Changing a minibinder against a SnoaL-like protein

A phenylalanine at the end of a strand, with leucines nearby and an aspartate next door, marked the binding site on this SnoaL-like domain-containing protein from Actinomycetes.

Target sequence: MSDVAAILTGMDRHDGARQRTERAAREHVAAFNAHDTARLLAGFTADARWATGQDVFVGTAALADVFDAGLWALDPALEVLSLVVGEDRAAAELRETLTFDGEVRTFTVAVFLDVDGDGLIRRGRVYREGSADLD

Starting minibinder, 72 residues: MSRYIHFEPLEGLTGEELKELVDEYRSTPKSMIISVKIDGKWREIEEIPEDELQRIIDSPDEYDVAVTRYDF

In silico complex, binder last:
């Protein structure tokens, strides 16, 4: 393998990892918007850690209950506003809508996803932005 | 300016504790969701008939209960 061929092979591996990571992030959003718990959890490692607000959930069983017992009742939806993709991490700015007692409320959310070599999310961290809504 | 949704599975509830929680839910502005797992599926207490809810309150250790609290 020539030096040029080795460089080009290395570039292909990096592009493949970024593509895998982007697919994981976009599938996460799609499964979330379908309110499909089984589909959503299939995108996580069995021991994944998920942080939102003051809570950290560990494992897919704990995550299933967060969605099934709580979050789906708020009829949530996510729109990707921007997405930054590395080889093993994605960061997304999302518009999130939630429905409380028939009233729709909108937030900007940032999410950071660590994705393993199999395309599974092993860590996620969610920040809900509130400062833009003070007015 | 914090906005949050907090999910808490409740274990070891007495019937008195569950009744107090339901009373809180019914007497305050909406700030929470109470769910009970029935036949493998989470149901909000608003969707549970009163006689069935009373049976749950009478035997809470037979059910999974969870609360989602929010402040928006």
């Amino acid at each position: 393998m020539s030096d040029v061929a080795a460089i080009l092979t290395g570039m292909d591996r990096h592009d493949g990892a970024r593509q895998r990571t982007e697919r994981a992030a976009r599938e996460h959003v799609a499964a979330f918007n379908a309110h499909d718990t089984a589909r959503l959890l299939a995108g996580f490692t069995a021991d994944a850690r998920w942080a939102t607000g003051q809570d950290v959930f560990v494992g897919t069983a704990a995550l299933a209950d967060v969605f099934d017992a709580g979050l789906w009742a708020l009829d949530p939806a996510l729109e990707v506003l921007s997405l930054v993709v590395g080889e093993d991490r994605a960061a997304a700015e999302l518009r999130e809508t939630l429905t409380f007692d028939g009233e729709v409320r909108t937030f900007t959310v940032a999410v950071f996803l660590d994705v393993d070599g199999d395309g599974l999310i092993r860590r996620g961290r969610v920040y809900r932005e509130g400062s833009a809504d003070l007015d | 300016m914090s906005r949050y949704i907090h999910f808490e599975p409740l274990e070891g509830l007495t019937g008195e504790e569950l009744k107090e929680l339901v009373d809180e839910y019914r007497s305050t502005p909406k700030s929470m969701i109470i769910s009970v797992k029935i036949d493998g599926k989470w149901r909000e207490i608003e969707e549970i008939p009163e006689d069935e809810l009373q049976r749950i309150i009478d035997s809470p250790d037979e059910y999974d209960v969870a609360v989602t609290r929010y402040d928006f």

Every structure described here, and every gain, loss or tie in binding, was computed rather than measured. Each mutant was built on the best design so far, and all changes were in the binder.

The first mutant carried I5F, at a strand position where isoleucine only grazed the target's Asp55, Leu71, Leu74, Leu98 and Arg128. With this change, we saw much tighter predicted binding. The ring settled against the target's Val66 and Leu71, probably filling hydrophobic space that isoleucine had left open. I5F was carried forward.

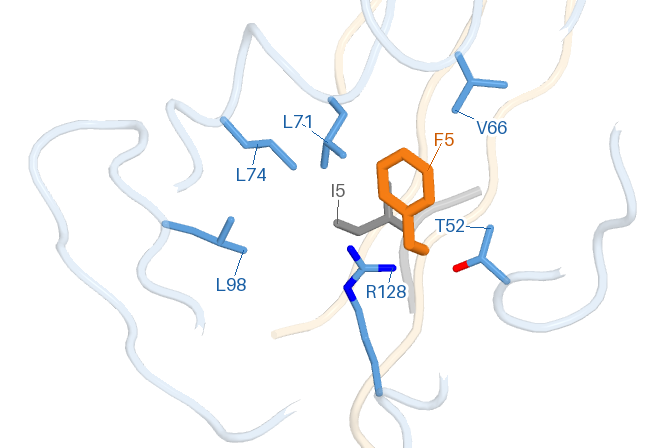
I5F near target Val66 and Leu71, with the old side chain gray, the new one orange and target residues blue. These views use one predicted model apiece and draw its polar contacts as dashes; the description keeps to bonds found in a majority of the models.

S2A, K30Y and I33R came together. Binder Ser2 had no steady partner, Lys30 touched target Asp101 and formed a salt bridge with Glu103, and Ile33 rested on target Ala73 and Leu74. Following these changes, predicted binding was greatly reduced. The tyrosine and arginine merely brushed target Phe100 and Asp101, suggesting that a charge pair and nonpolar packing had been lost with little in return.

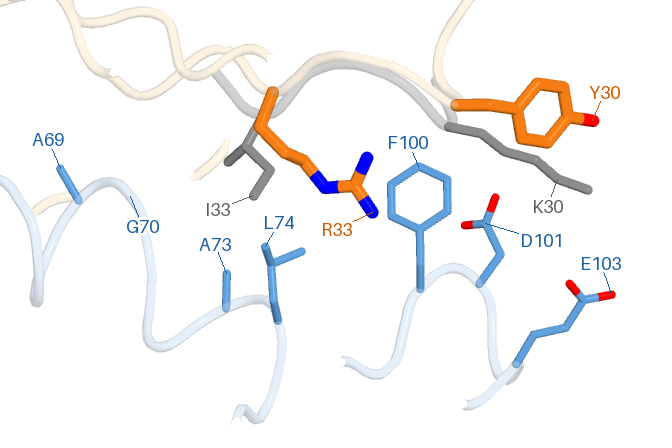
I33R and K30Y near target Ala73, Leu74, Phe100, Asp101 and Glu103.

The next mutant combined M1S, Y70F and D71N. Binder Met1 grazed target Glu129, Tyr70 lay against target Leu74 and Phe100, and binder Asp71 had no lasting contact. Against the best design so far, it likely tied on modelled binding and was not kept. Phenylalanine held the same partners as tyrosine, so the hydroxyl seemed dispensable.

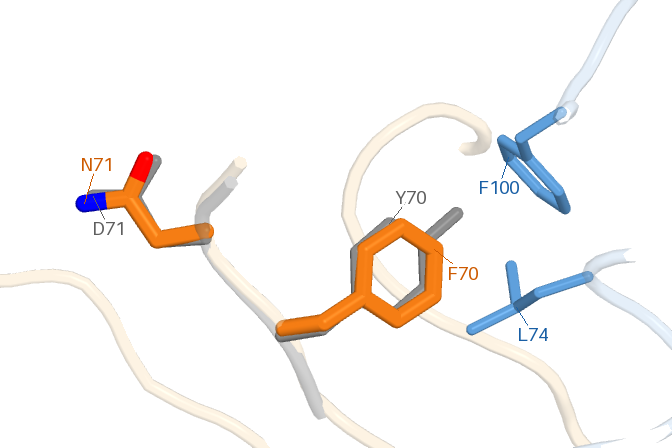
Y70F and D71N with target Leu74 and Phe100.

Y70F was then paired with M1E and L13I, changing the same tyrosine and methionine plus a loop leucine with no steady target contact. On introducing these, we saw predicted binding hold about steady. The glutamate made a backbone hydrogen bond with target Gly130, to no evident benefit, and the mutant was set aside.

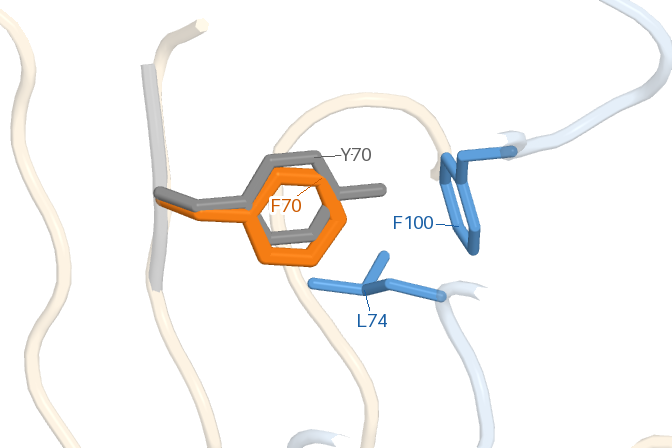
Y70F beside target Leu74 and Phe100.

R3Y, Y4W and I33M replaced an arginine lying on target Arg128 and Glu129, an unengaged tyrosine, and the isoleucine on target Ala73 and Leu74. Afterwards, computed binding was sharply reduced. The binder shifted, with the new tyrosine on target Thr52 and Leu98 and the tryptophan on target Phe107, Val109 and Arg128, while methionine found no partner. The added rings may have drawn the binder away from the target's helical patch, where packing on Ala69 and Ala73 was lost.

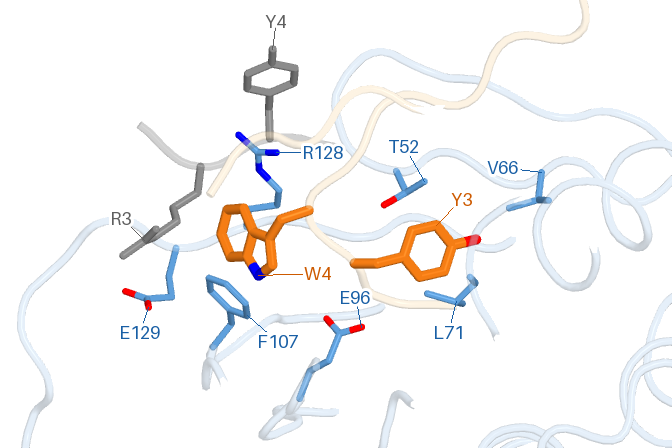
R3Y and Y4W near target Thr52, Phe107 and Arg128, with the old binder laid onto the new pose.

Another mutant carried F5M, S35L and F72I. Binder Phe5 sat on target Val66 and Leu71, Ser35 hydrogen-bonded to the backbone of target Ala69, and binder Phe72 packed against target Leu98 and Phe107. This mutant was predicted to lose heavily to the best design so far. No reliable bound arrangement emerged, so contacts could not explain the loss.

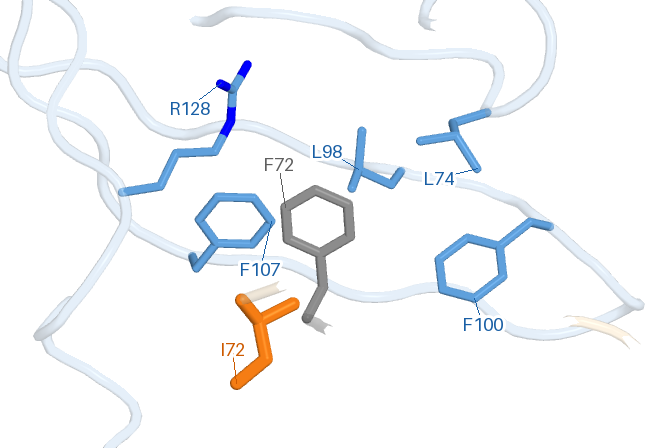
F72I laid onto the earlier design's pose, near target Leu98, Phe100 and Phe107.

S2L, F7V and F72W changed the free serine, that same terminal phenylalanine, and binder Phe7, which nestled among target Phe57, Asp65, Val66, Ala69 and Gly70. With these in place, we saw much looser predicted binding. Leucine reached target Phe107 and tryptophan met target Phe100 and Arg105, but valine scarcely reached the helix. Emptying the space that Phe7 had filled was a plausible cause, though it was not tested alone.

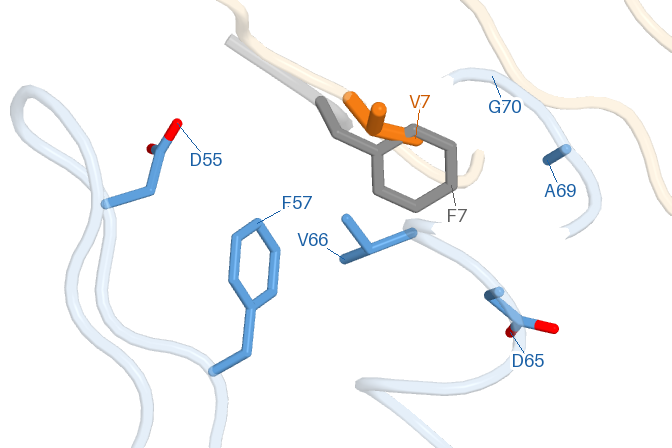
F7V among target Phe57, Asp65, Val66 and Ala69.

M1S and P9K replaced the methionine grazing target Glu129 and a strand proline with no steady contact. Following these changes, predicted binding was enhanced. Serine had no lasting partner, whereas lysine packed against target Asp65 and formed a salt bridge with it, the likelier source of the gain. Both changes were carried forward.

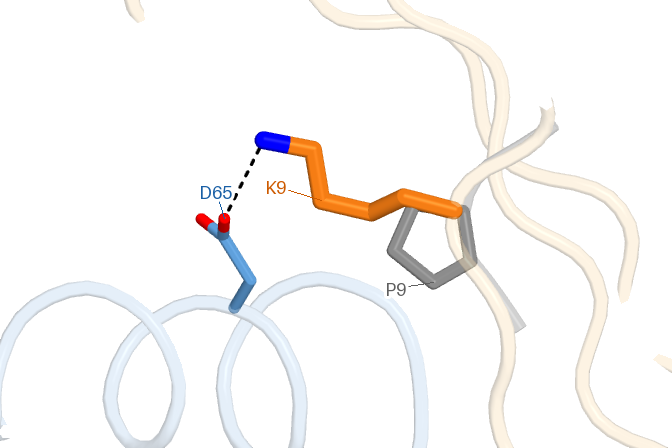
P9K beside target Asp65.

F5Y and F7W altered the two binder rings that lay around target Val66, one toward Leu71 and the other toward Phe57. Against the best design so far, the pair likely lost by a wide margin on modelled binding. Tyrosine kept target Leu71 but lost Val66, tryptophan kept the old packing partners without the backbone bond to target Asp55, and binder Lys30 lost its salt bridge. This nonpolar patch perhaps had little tolerance for a hydroxyl, a larger ring, or both.

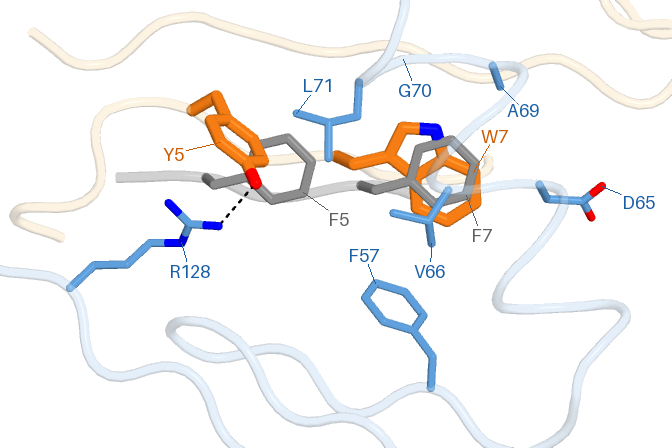
F7W and F5Y near target Phe57, Val66, Ala69 and Leu71.

S2D, Y70F and F72M replaced the unengaged serine, the tyrosine now resting on target Leu74, and the phenylalanine on target Leu98 and Phe107. Introducing them left predicted binding about level, and the mutant was not kept. The new ring added target Phe100, while methionine retained target Leu98 and Phe107 and reached Arg128, apparently an adequate hydrophobic substitute.

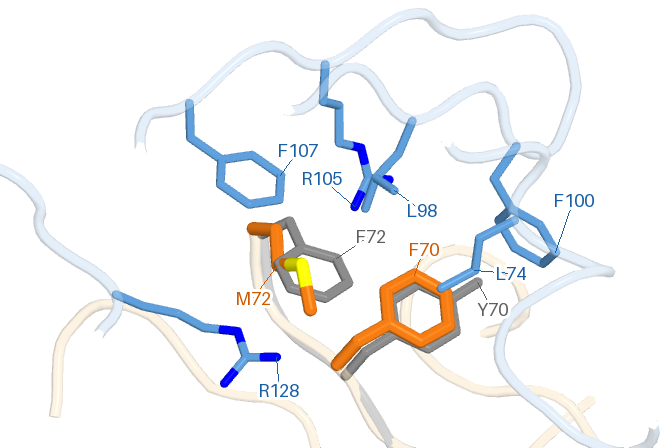
F72M and Y70F near target Leu74, Leu98, Phe100 and Phe107.

R3F was next combined with Y70F and D71N. The arginine had lain along target Phe107, Arg128 and Glu129, the tyrosine touched target Leu74, and the aspartate was free. After these changes, computed binding improved. The binder's new Phe3 packed against target Leu98, Arg105, Phe107 and Arg128, its Phe70 spanned target Leu74 and Phe100, and its Asn71 made a backbone hydrogen bond to target Arg105. Since Y70F and D71N had featured in an earlier tie, R3F was the likeliest contributor, perhaps because a neutral ring suited a hydrophobic patch flanked by arginines. All three were kept.

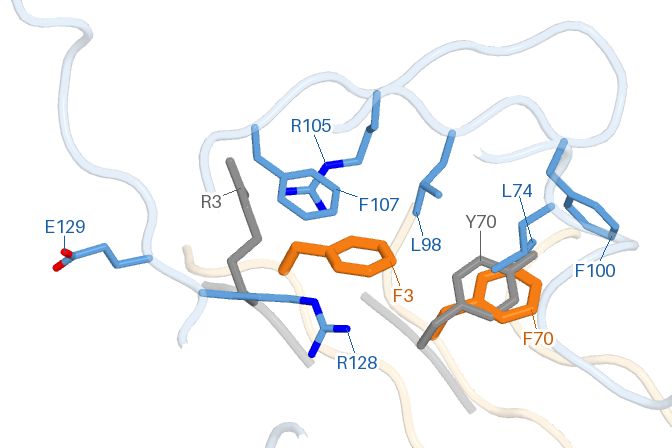
R3F and Y70F near target Leu98, Phe100, Arg105, Phe107 and Arg128.

S35E, K37A and W42F faced the target's helical patch. The serine bonded to the backbone of target Ala69, the lysine skimmed target Asp65, and the tryptophan hydrogen-bonded to Asp65 while covering target Asp68 and Ala69. In the predictions, this mutant fell far behind the best design so far. It could not be placed with confidence, although adding negative charge and removing a hydrogen-bond donor near two aspartates offered a possible reason.

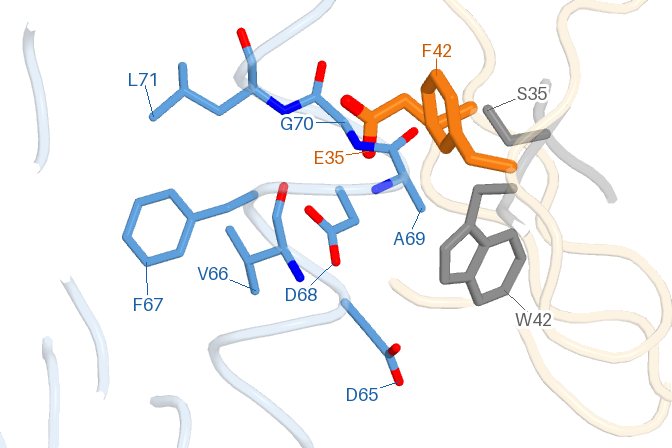
W42F and S35E laid onto the earlier design's pose, near target Asp65, Asp68 and Ala69.

S2D alone changed a serine that by now lightly touched target Arg105, Glu129 and Gly130. With it, we saw essentially steady predicted binding. The aspartate sat near the like charge of target Glu129, seemingly at little cost, and was not adopted here.

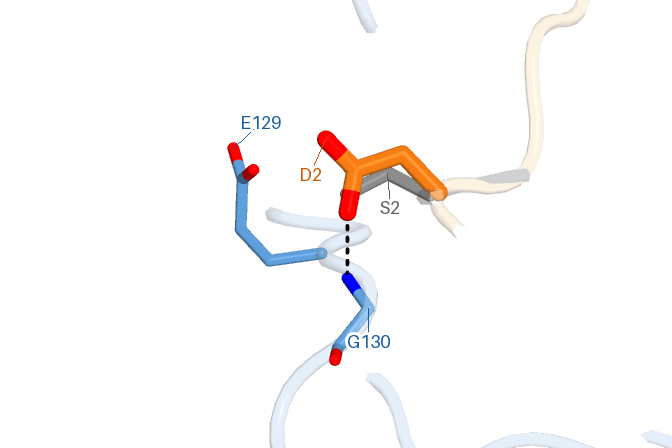
S2D beside target Glu129 and Gly130.

F3K, I33V and S35L replaced the ring on target Leu98 and Phe107, the isoleucine now on target Phe100, and the serine bonded to target Ala69. Following these changes, modelled binding dropped steeply. Lysine lay along target Arg128 and Glu129, valine hardly reached target Ala73 and Leu74, and leucine touched Ala69 without the hydrogen bond. Any of these losses could have mattered.

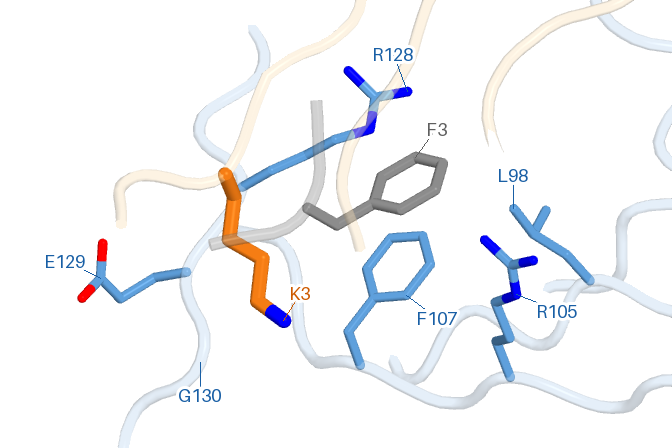
F3K near target Leu98, Phe107, Arg128 and Glu129.

F5I, K9L and E44Q changed the ring on target Val66, Leu71 and Leu74, the lysine paired with target Asp65, and a glutamate grazing target Ala73. Against the best design so far, the mutant likely lost on computed binding. Isoleucine made only glancing contacts, leucine had no steady partner, and glutamine behaved like glutamate. Giving up the ring's packing and the salt bridge probably explained the decline.

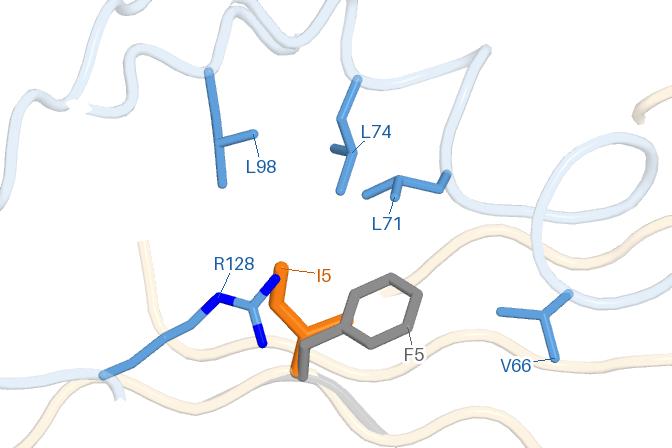
F5I near target Val66, Leu71 and Leu74.

R55K changed an arginine in the binder's second helix that had no steady target contact. When it was introduced, predicted binding stayed about the same. Lysine kept the charge and likewise found no partner, and the change was dropped.

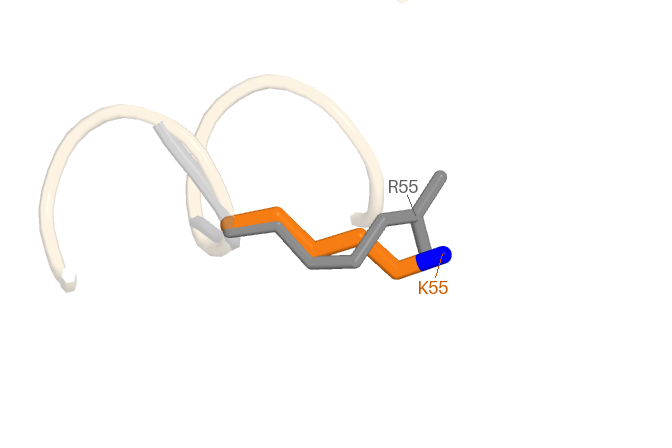
R55K, with no target residue close enough to draw.

K19Q changed a similarly unengaged lysine in the binder's first helix. Following it, modelled binding was essentially unaltered. Glutamine also stayed out of the interface, presumably the reason for the tie, and was not retained.

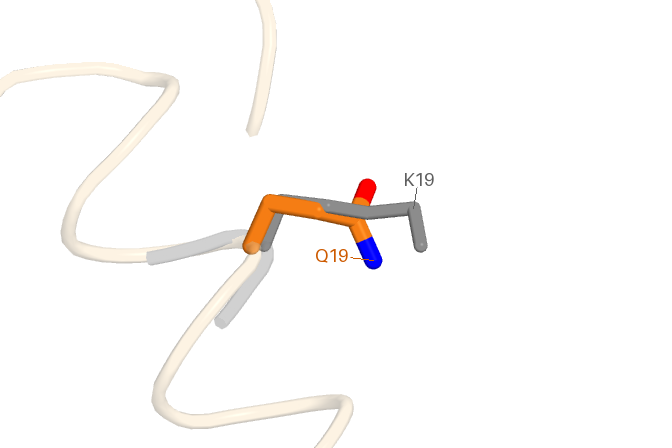
K19Q, with no target residue within drawing range.

S2D, Y25K and F72M replaced the lightly touching serine, a helix tyrosine with no steady contact, and the ring lying along target Leu98 to Phe100 and Glu103 to Arg105. Against the best design so far, this mutant likely won on predicted binding. Aspartate hydrogen-bonded to the backbone of target Gly130, lysine brushed target Phe100, and methionine kept most of the ring's partners. S2D and F72M had both appeared in ties, so Y25K or the combination may have mattered, but the contacts did not settle it. All three were carried forward.

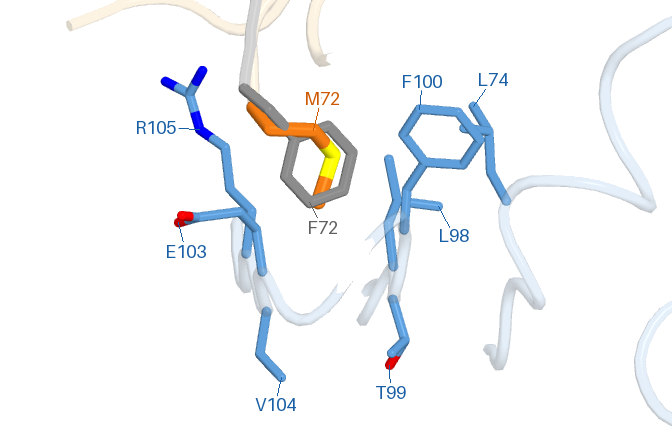
F72M near target Leu98, Thr99, Phe100, Glu103 and Val104.

F5V, I33L and S35R changed the ring on target Val66, Leu71 and Leu74, the isoleucine on target Ala73, Leu74 and Phe100, and the serine on target Ala69. With these changes, we saw far looser predicted binding. Arginine bonded to the backbone of target Asp68 and Ala69, but valine kept only Leu74 and leucine only Phe100, and the binder's first residues lost contacts too. Thinner hydrophobic packing may have outweighed the added hydrogen bonding.

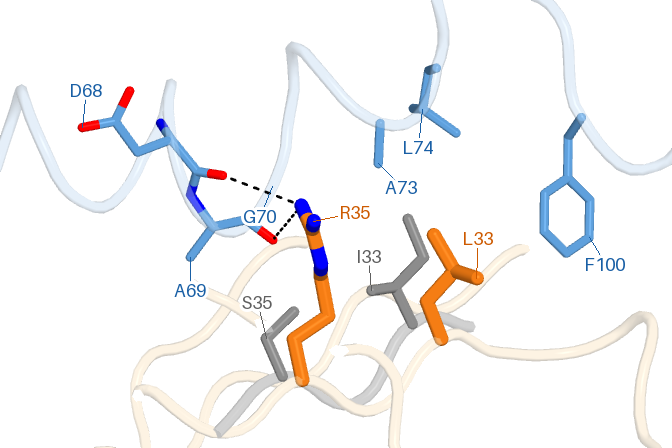
I33L and S35R near target Asp68, Ala69, Leu74 and Phe100.

The best design overall carried M1S, S2D, R3F, I5F, P9K, Y25K, Y70F, D71N and F72M. It was predicted to bind far better than the start, with a confidently modelled interface.

Final sequence: SDFYFHFEKLEGLTGEELKELVDEKRSTPKSMIISVKIDGKWREIEEIPEDELQRIIDSPDEYDVAVTRFNM

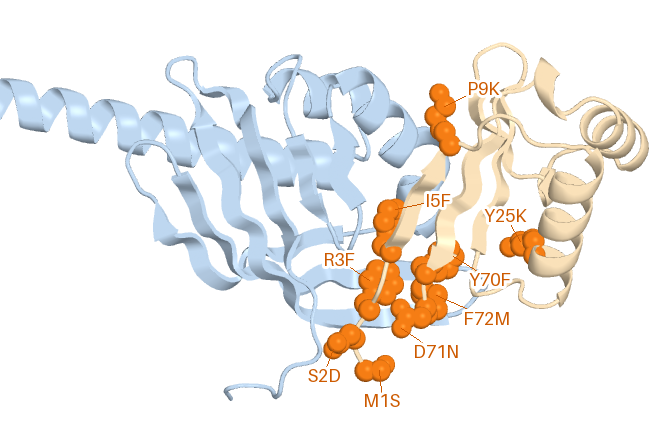
The final complex, with the target pale blue, the binder pale orange and side chains that differ from the start as orange spheres.

The predictions favored phenylalanine at binder positions 3, 5 and 7, covering the target's hydrophobic surface from Leu98 and Phe107 through Leu71 to Val66 and Phe57. Only at position 5 was the benefit shown by a lone change. Around target Leu74 and Phe100, they favored a binder with isoleucine at 33, and accepted tyrosine or phenylalanine at 70 and phenylalanine or methionine at 72. Binder Lys9 and Trp42 complemented target Asp65, His6 bonded to target Asp55, Lys30 paired with target Glu103, and the small Ser35 reached the backbone of target Ala69.

The changes to avoid, inferred from mutants that carried several at once, were smaller or more polar side chains at binder positions 3 and 5, a different size at 7, bulk or charge at 35, replacement of Ile33, and removal of the partners for the target's acidic residues. Lone changes away from the interface brought no predicted gain.